A tyrosine at the very end of the target chain was the landmark of this site on TnpV, a protein from Eubacteriales. The starting antibody Fv met it with both the heavy chain (HC) and the light chain (LC), and also reached across neighboring helices. All structures and outcomes here were computed, and none was checked by experiment.

Target: MEKYDENENLKKEYYDESNGLWYKLKGDYYYPMIAVPKQEKISLGKYGRARLNYIKQHKKYLYTELMMTGTLNQHLAEIDKTANQIVNEIVCEMARKENVPIHYDGKMNQLEWVGLMNNYKNCAKEIIYSESIYY

Starting Fv: VH: QVQLQQSGSELVRPGASVKLSCKASGYNFTKGLMHWVKQRPGQGLEWIGTIIAIAGVTYYDEKFKNKATLTVDTSSSTAFMQLSSLTSEDSAVYFCTRLLRDKETGGPYFYWGQGTLVTVSA VL: QAVVTQESALTTSPGETVTLTCRSSTGAITYEHLVNWVQEKPDHFFTGLIGDMNNRAPGVPARFSGSLIGHKAALTITGAQTEDESVYFCALIEFPTFVFGGGTKLTVL

Structure prediction before any mutation:
């Protein structure tokens, strides 16, 4: 059931494949997110949203140019794609150097494996923020 | 202040290998990058490759994939470039360089090592 | 991969205003390229002049300015001086890499 997470709690958002709409939990009820087209705005990942917030505050020439030329979403999508790719490359190399499998294989404690992989991901994210997102 | 101190010039024979170093100070080397650039007379500047220090993840220009090997030693804040199977075409000045922001003026700006001359002579 | 093109050589005189340009084979240069300008002085002495299109690095004289003009990046020297005789490179930043232009030799006579 895509409405429930692994702890059987209701997700804050879920996608209904039967009608092609995202739903947001508000109180005890899910509401369709009709006013925000998923393909234009909701498809932005974490790095794209972080980039947007940064350039709005600190890179006004860039932000204005992207808005006036209609290329803002393209810029954010490219940043998000590159950031995800490089984060993955860093995580994979960190795991390889410590002989940690990149896919859980059952040989170590699952919680320990998740903890290691999350630590590698956080290190990689810090680099991506300082070397790309915050430029 | 950012400083990039490169190793001294090298005179080497064709077919040999050489390992150049670049010691960094004034920024967080471990959570940063280092770039390497080649300059020959009349060729301008050629990007060789980039290394992300913490994981040793590397990116190379296609022309240098089988020529250059980038490594780091994070404990000494030192980046290395090994050039293999040297030919006369490898005679050049090699730079380490780094893009960094300045707190007051923004940027980022390039900061350069002093360069290392490699001469390949029979 | 982008090919970044600059004038191969320009000549100016002391006190004149000169503009060097930088263009990309892949399309218009924009503010997202974080354009940098680098000066090479004799004996392979490189210094950063301009970052993020129009920011002057610390200690760079005010006569140097960077700008975006149409689809090109530009470095303008307002009131050129004889010591400005150098080779100037532009660079487009494409994290985690960058691409240099071929360099412009500026002669000040």
């Amino acid at each position: 059931m895509e409405k429930y997470d692994e702890n059987e709690n209701l997700k804050k958002e879920y996608y209904d494949e039967s009608n092609g709409l995202w739903y947001k939990l508000k109180g005890d009820y899910y509401y369709p997110m009709i006013a925000v087209p998923k393909q234009e705005k909701i498809s932005l990942g974490k790095y794209g949203r972080a980039r947007l917030n940064y350039i709005k505050q600190h890179k006004k020439y860039l932000y204005t140019e992207l808005m006036m030329t209609g290329t803002l979403n393209q810029h954010l999508a490219e940043i998000d794609k590159t950031a995800n790719q490089i984060v993955n490359e860093i995580v994979c190399e960190m795991a390889r150097k410590e002989n940690v499998p990149i896919h859980y294989d059952g040989k170590m404690n699952q919680l320990e494996w998740v903890g290691l992989m999350n630590n590698y991901k956080n290190c990689a994210k810090e680099i991506i923020y300082s070397e790309s997102i915050y430029y | 202040q950012v400083q990039l101190q490169q190793s001294g010039s090298e005179l080497v024979r064709p077919g040999a290998s050489v390992k150049l170093s670049c010691k960094a100070s004034g920024y967080n080397f471990t959570k940063g990058l280092m770039h390497w650039v080649k300059q020959r007379p009349g060729q301008g500047l050629e990007w060789i490759g980039t290394i992300i220090a913490i994981a040793g993840v590397t990116y190379y220009d296609e022309k240098f994939k089988n020529k250059a090997t980038l490594t780091v030693d994070t404990s000494s804040s030192t980046a290395f470039m090994q050039l293999s199977s040297l030919t006369s075409e490898d005679s050049a000045v090699y730079f380490c360089t780094r893009l960094l922001r300045d707190k007051e003026t923004g940027g980022p700006y390039f900061y350069w090592g002093q360069g290392t001359l490699v001469t390949v002579s029979a | 991969q982008a090919v970044v093109t600059q004038e191969s050589a320009l000549t100016t005189s002391p006190g004149e205003t000169v503009t060097l340009t930088c263009r990309s084979s892949t399309g218009a240069i924009t503010y997202e390229h974080l354009v940098n300008w680098v000066q090479e002085k004799p004996d392979h002495f490189f210094t950063g002049l301009i970052g993020d299109m129009n920011n002057r690095a610390p200690g760079v004289p005010a006569r140097f300015s960077g700008s975006l003009i149409g689809h090109k990046a530009a470095l303008t020297i307002t009131g050129a001086q004889t010591e400005d005789e150098s080779v100037y490179f532009c660079a487009l930043i494409e994290f985690p890499t960058f691409v240099f232009g071929g360099g412009t030799k500026l002669t000040v006579l």

Numbering runs sequentially along each chain. Binder residues carry HC or LC, and unlabelled residues belong to TnpV. The parent means the best design at the time.

The first mutant combined HC Leu33 to Ser, HC Ile54 to Leu and LC Asp52 to Phe. The leucine had rested against Glu131, the isoleucine against Met94, Cys123 and Ile127, and the aspartate had formed a salt bridge with Lys59. Predicted binding was greatly reduced, and no reliable complex emerged. Lost packing and a lost charge pair were both plausible causes, but could not be separated.

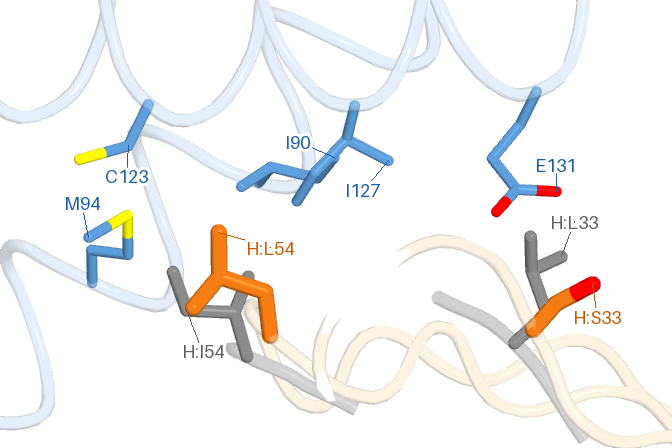
HC Ile54 to Leu and HC Leu33 to Ser overlaid on the parent's pose, with old side chains gray, new ones orange, and target Ile90, Met94, Cys123, Ile127 and Glu131 blue. The close-ups each come from a single predicted structure, whose polar contacts are dashed; the discussion ignores those that don't recur across predictions.

HC Ile52 to Leu altered a CDR-H2 residue lying against Ile90 and Ile127. The modelled interface deteriorated sharply, leaving the binding mode uncertain. Leucine is similarly hydrophobic but branches farther from the backbone, so this patch probably depended on shape.

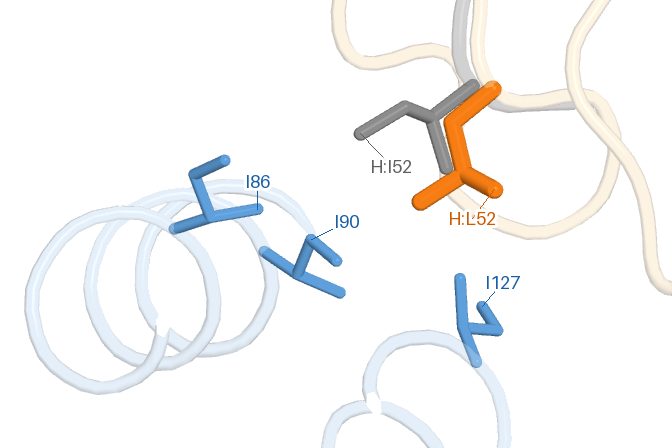
HC Ile52 to Leu on the parent's pose, near Ile86, Ile90 and Ile127.

Next came HC Lys31 to Leu, HC Leu33 to Asn and LC Tyr31 to Val. The lysine had paired with Glu126, the leucine had touched Glu131, and the tyrosine had covered Tyr61, Leu62 and Glu65. This mutant was predicted to bind far more weakly and could not be placed with confidence. Removing a salt bridge and a broad aromatic surface may both have contributed.

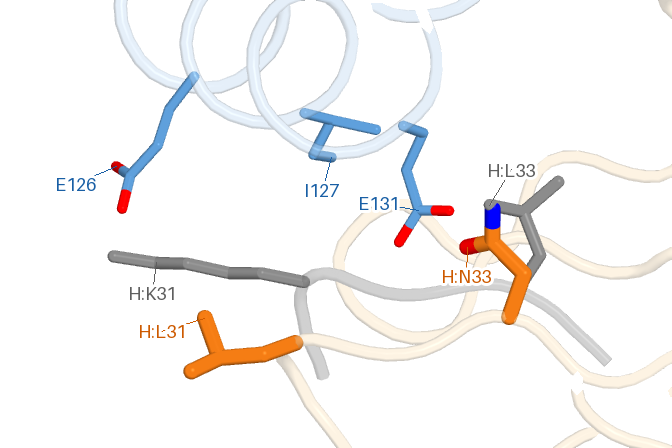
HC Lys31 to Leu and HC Leu33 to Asn on the parent's pose, with Glu126, Ile127 and Glu131.

HC Tyr59 to Phe was tried in CDR-H2, where the tyrosine leaned on Glu89 and hydrogen-bonded to it. Predicted binding fell steeply, with no dependable pose. Since phenylalanine lacks only the hydroxyl, that hydrogen bond was probably important.

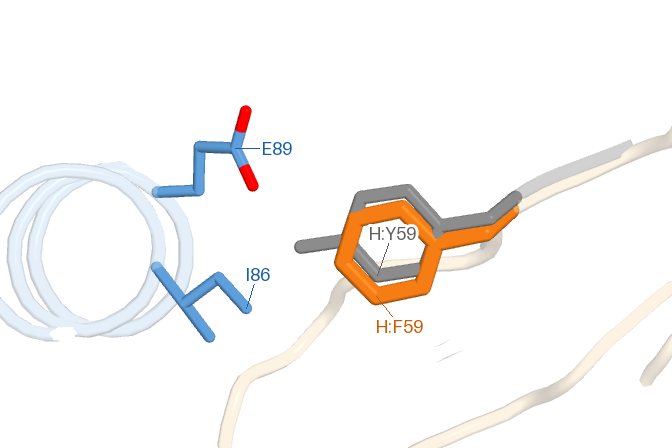
HC Tyr59 to Phe superimposed on the parent, beside Ile86 and Glu89.

HC Leu100 to Gln changed a CDR-H3 residue that only grazed Tyr135. The modelled interface improved, and this mutant became the parent. The glutamine made no persistent target contact, although HC Lys31 gained packing against Ile127. A polar side chain may have suited this peripheral position, but any benefit appeared indirect.

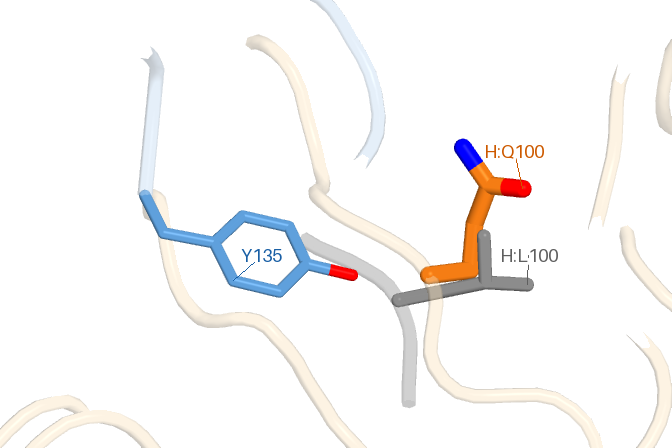
HC Leu100 to Gln near Tyr135.

HC Lys31 to Asp, HC Leu33 to Gln and HC Val57 to Ile were made together. The lysine had contacted Glu126 and Ile127, the leucine Glu131, and the valine Glu89, Ile90 and Glu93. Binding was predicted to be much weaker, and no trustworthy arrangement was found. Replacing Glu126's salt-bridge partner with an acid could have caused repulsion, though the other mutations remained suspects.

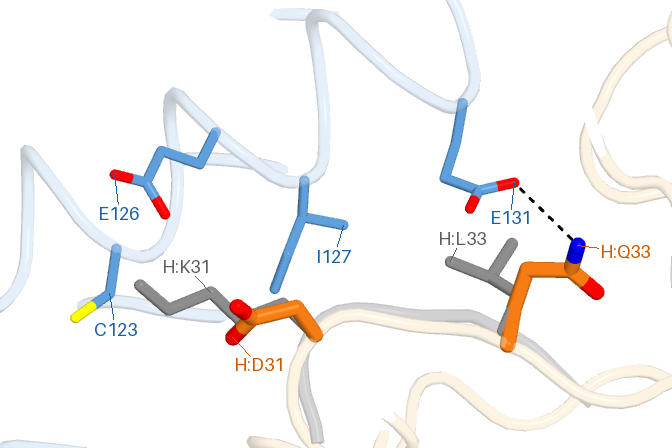
HC Lys31 to Asp and HC Leu33 to Gln, with Cys123, Glu126, Ile127 and Glu131.

HC Gly56 to Arg added a side chain where CDR-H2 just brushed Lys97. The modelled interface deteriorated badly. The arginine sat close to that lysine, suggesting repulsion between positive charges, and the backbone hydrogen bond from HC Leu99 to Tyr135 disappeared.

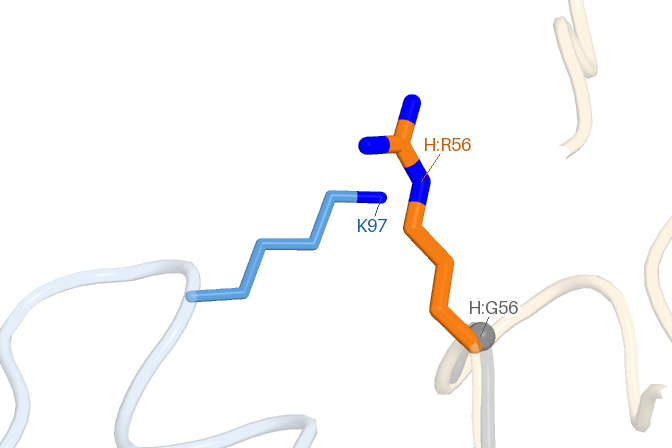
HC Gly56 to Arg beside Lys97.

In CDR-H1, HC Gly32 to Asp replaced a residue in marginal contact with Glu131. A large drop in predicted binding followed. The new carboxylate lay near Glu131, which lost its salt bridge to HC Arg98. The HC Lys31 contact with Ile127 and the HC Leu99 bond to Tyr135 also vanished, so one charge clash may have unsettled several contacts.

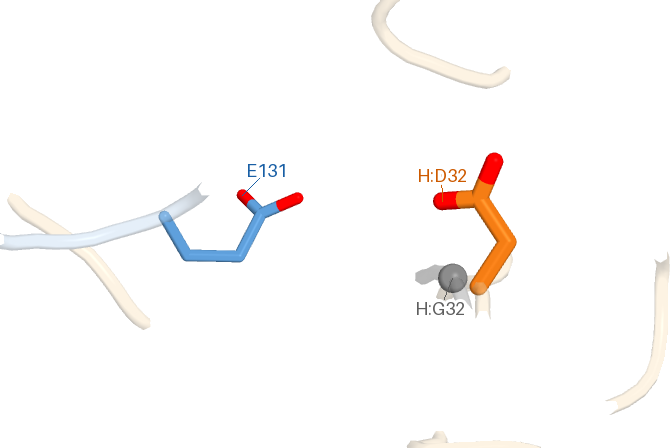
HC Gly32 to Asp beside Glu131.

HC Ile52 to Asn revisited the side chain seated on Ile90 and Ile127. Predicted binding was again greatly reduced, without a convincing complex. A polar amide presumably matched these hydrocarbons poorly. Together with the leucine result, this suggested a need for both hydrophobicity and the particular shape of isoleucine.

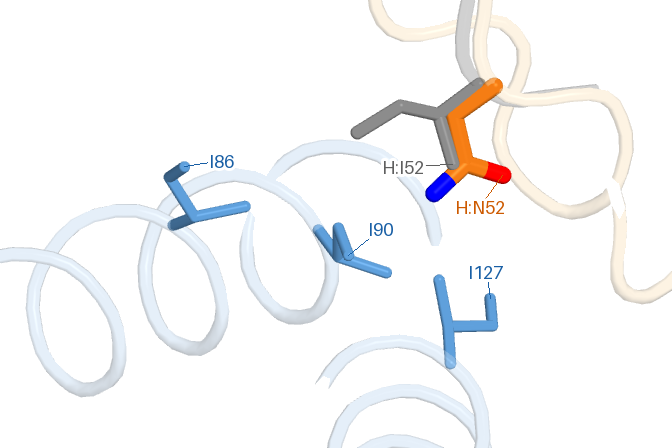
HC Ile52 to Asn on the parent's pose, with Ile86, Ile90 and Ile127.

Another mutant carried HC Leu99 to Arg, LC Tyr31 to Phe and LC Leu34 to Glu. Both leucines had engaged Tyr135, the first by a backbone hydrogen bond and the second by packing, while the tyrosine lay over Tyr61, Leu62 and Glu65. Predicted binding was essentially unchanged, so the parent stayed. LC Phe31 preserved the tyrosine's contacts, including a backbone bond to Glu65, hinting that this hydroxyl was dispensable. HC Arg99 bonded to the Glu131 backbone and lay against Tyr135, perhaps compensating for LC Glu34, which scarcely reached that ring.

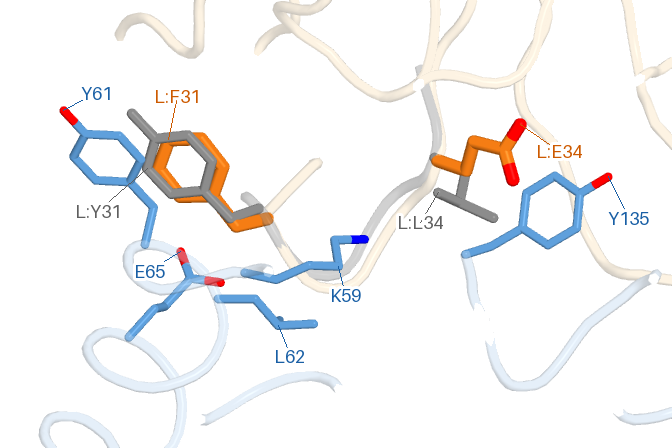
LC Tyr31 to Phe and LC Leu34 to Glu, with Lys59, Tyr61, Leu62, Glu65 and Tyr135.

HC Ala53 to Pro involved a CDR-H2 position with no regular target partner. The modelled interface was about as good as before, and the mutation was not kept. Proline also stayed clear of the target, and the loop seemed to tolerate it, although the HC Leu99 bond to Tyr135 was lost.

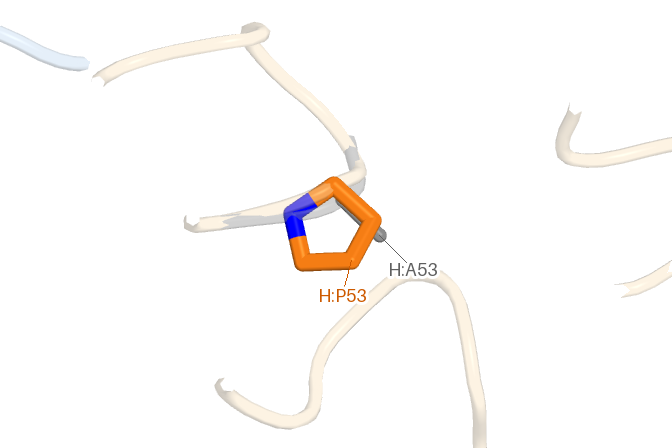
HC Ala53 to Pro, with no target residue close enough to draw.

LC Asn55 to Ile altered a CDR-L2 residue that made no lasting contact with TnpV. This mutant was predicted to bind more tightly and became the parent. The isoleucine did not engage the target either, so the contacts left the gain unexplained.

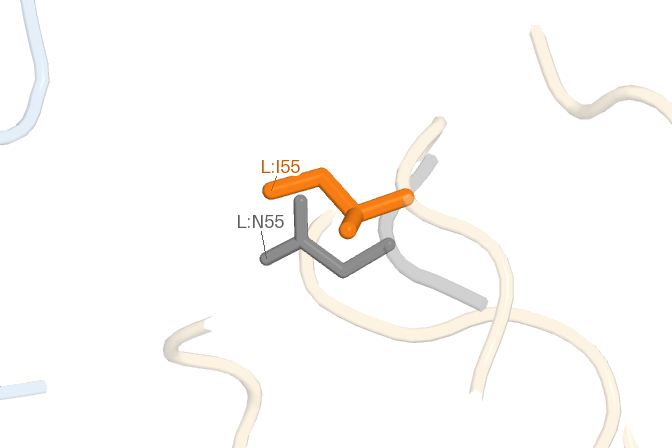
LC Asn55 to Ile, with no target residue in range.

HC Arg101 to Lys, HC Glu104 to Ala and LC Glu32 to Ala followed as a set. The arginine had hydrogen-bonded to Tyr54 and the Tyr134 backbone while resting on Tyr135. HC Glu104 had no stable partner, whereas LC Glu32 touched Leu62 and Leu66 and hydrogen-bonded to His75. Predicted binding improved, and all three were carried forward. HC Lys101 kept the arginine's contacts and added a bond from its own backbone to Tyr135. HC Ala104 stayed off the target, and LC Ala32 only skimmed it. The extra bond may have helped, as may removing two acids near a glutamate-rich surface, but no mutation was tested alone.

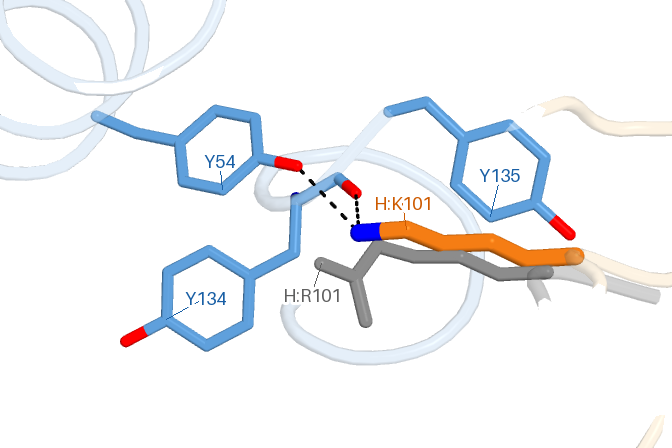
HC Arg101 to Lys with Tyr54, Tyr134 and Tyr135.

LC Leu34 to Ile reshaped a CDR-L1 side chain that sat against Tyr135. Predicted binding stayed about level, and the parent was retained. The isoleucine left Tyr135 and lightly touched Lys59. Packing was also lost between HC Lys31 and Cys123, HC Lys101 and Tyr135, and LC Thr30 and Glu65, which suggested some slack in those contacts.

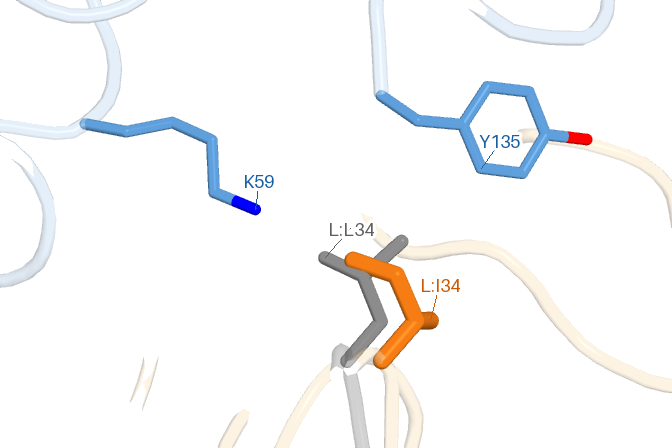
LC Leu34 to Ile with Lys59 and Tyr135.

The best design overall therefore carried HC Leu100 to Gln, HC Arg101 to Lys, HC Glu104 to Ala, LC Glu32 to Ala and LC Asn55 to Ile. It was predicted to bind far more tightly than the starting Fv, with a confidently modelled interface.

Final Fv: VH: QVQLQQSGSELVRPGASVKLSCKASGYNFTKGLMHWVKQRPGQGLEWIGTIIAIAGVTYYDEKFKNKATLTVDTSSSTAFMQLSSLTSEDSAVYFCTRLQKDKATGGPYFYWGQGTLVTVSA VL: QAVVTQESALTTSPGETVTLTCRSSTGAITYAHLVNWVQEKPDHFFTGLIGDMNIRAPGVPARFSGSLIGHKAALTITGAQTEDESVYFCALIEFPTFVFGGGTKLTVL

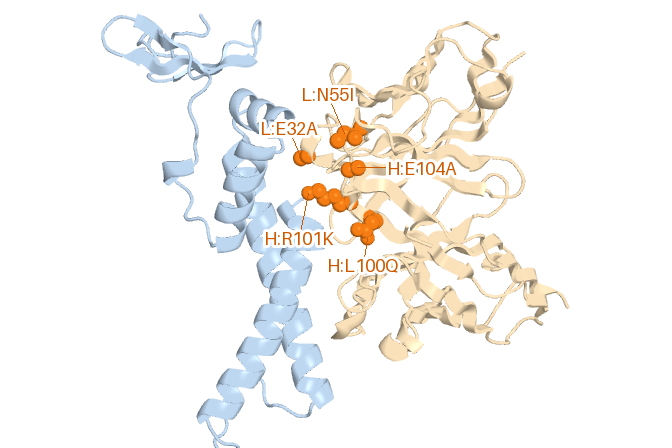
The final complex, with TnpV pale blue, the Fv pale orange and the mutated side chains as orange spheres.

For this target, the predictions favored preserving HC Ile52 on Ile90 and Ile127, and the HC Tyr59 hydroxyl at Glu89. The best model also had positive HC Lys31 and HC Arg98 opposite Glu126 and Glu131, acidic LC Asp52 opposite Lys59, and aromatic LC Tyr31 and LC Phe95 against the helices, although none of these was varied alone. CDR-H3 held the terminal Tyr135 through packing and backbone hydrogen bonds, with HC Lys101 also reaching Tyr54. Predicted gains came from mutations in that loop and at the periphery. The changes to avoid were reshaping HC Ile52 or making it polar, removing the HC Tyr59 hydroxyl, and giving HC Gly32 or HC Gly56 the same charge as its target neighbor.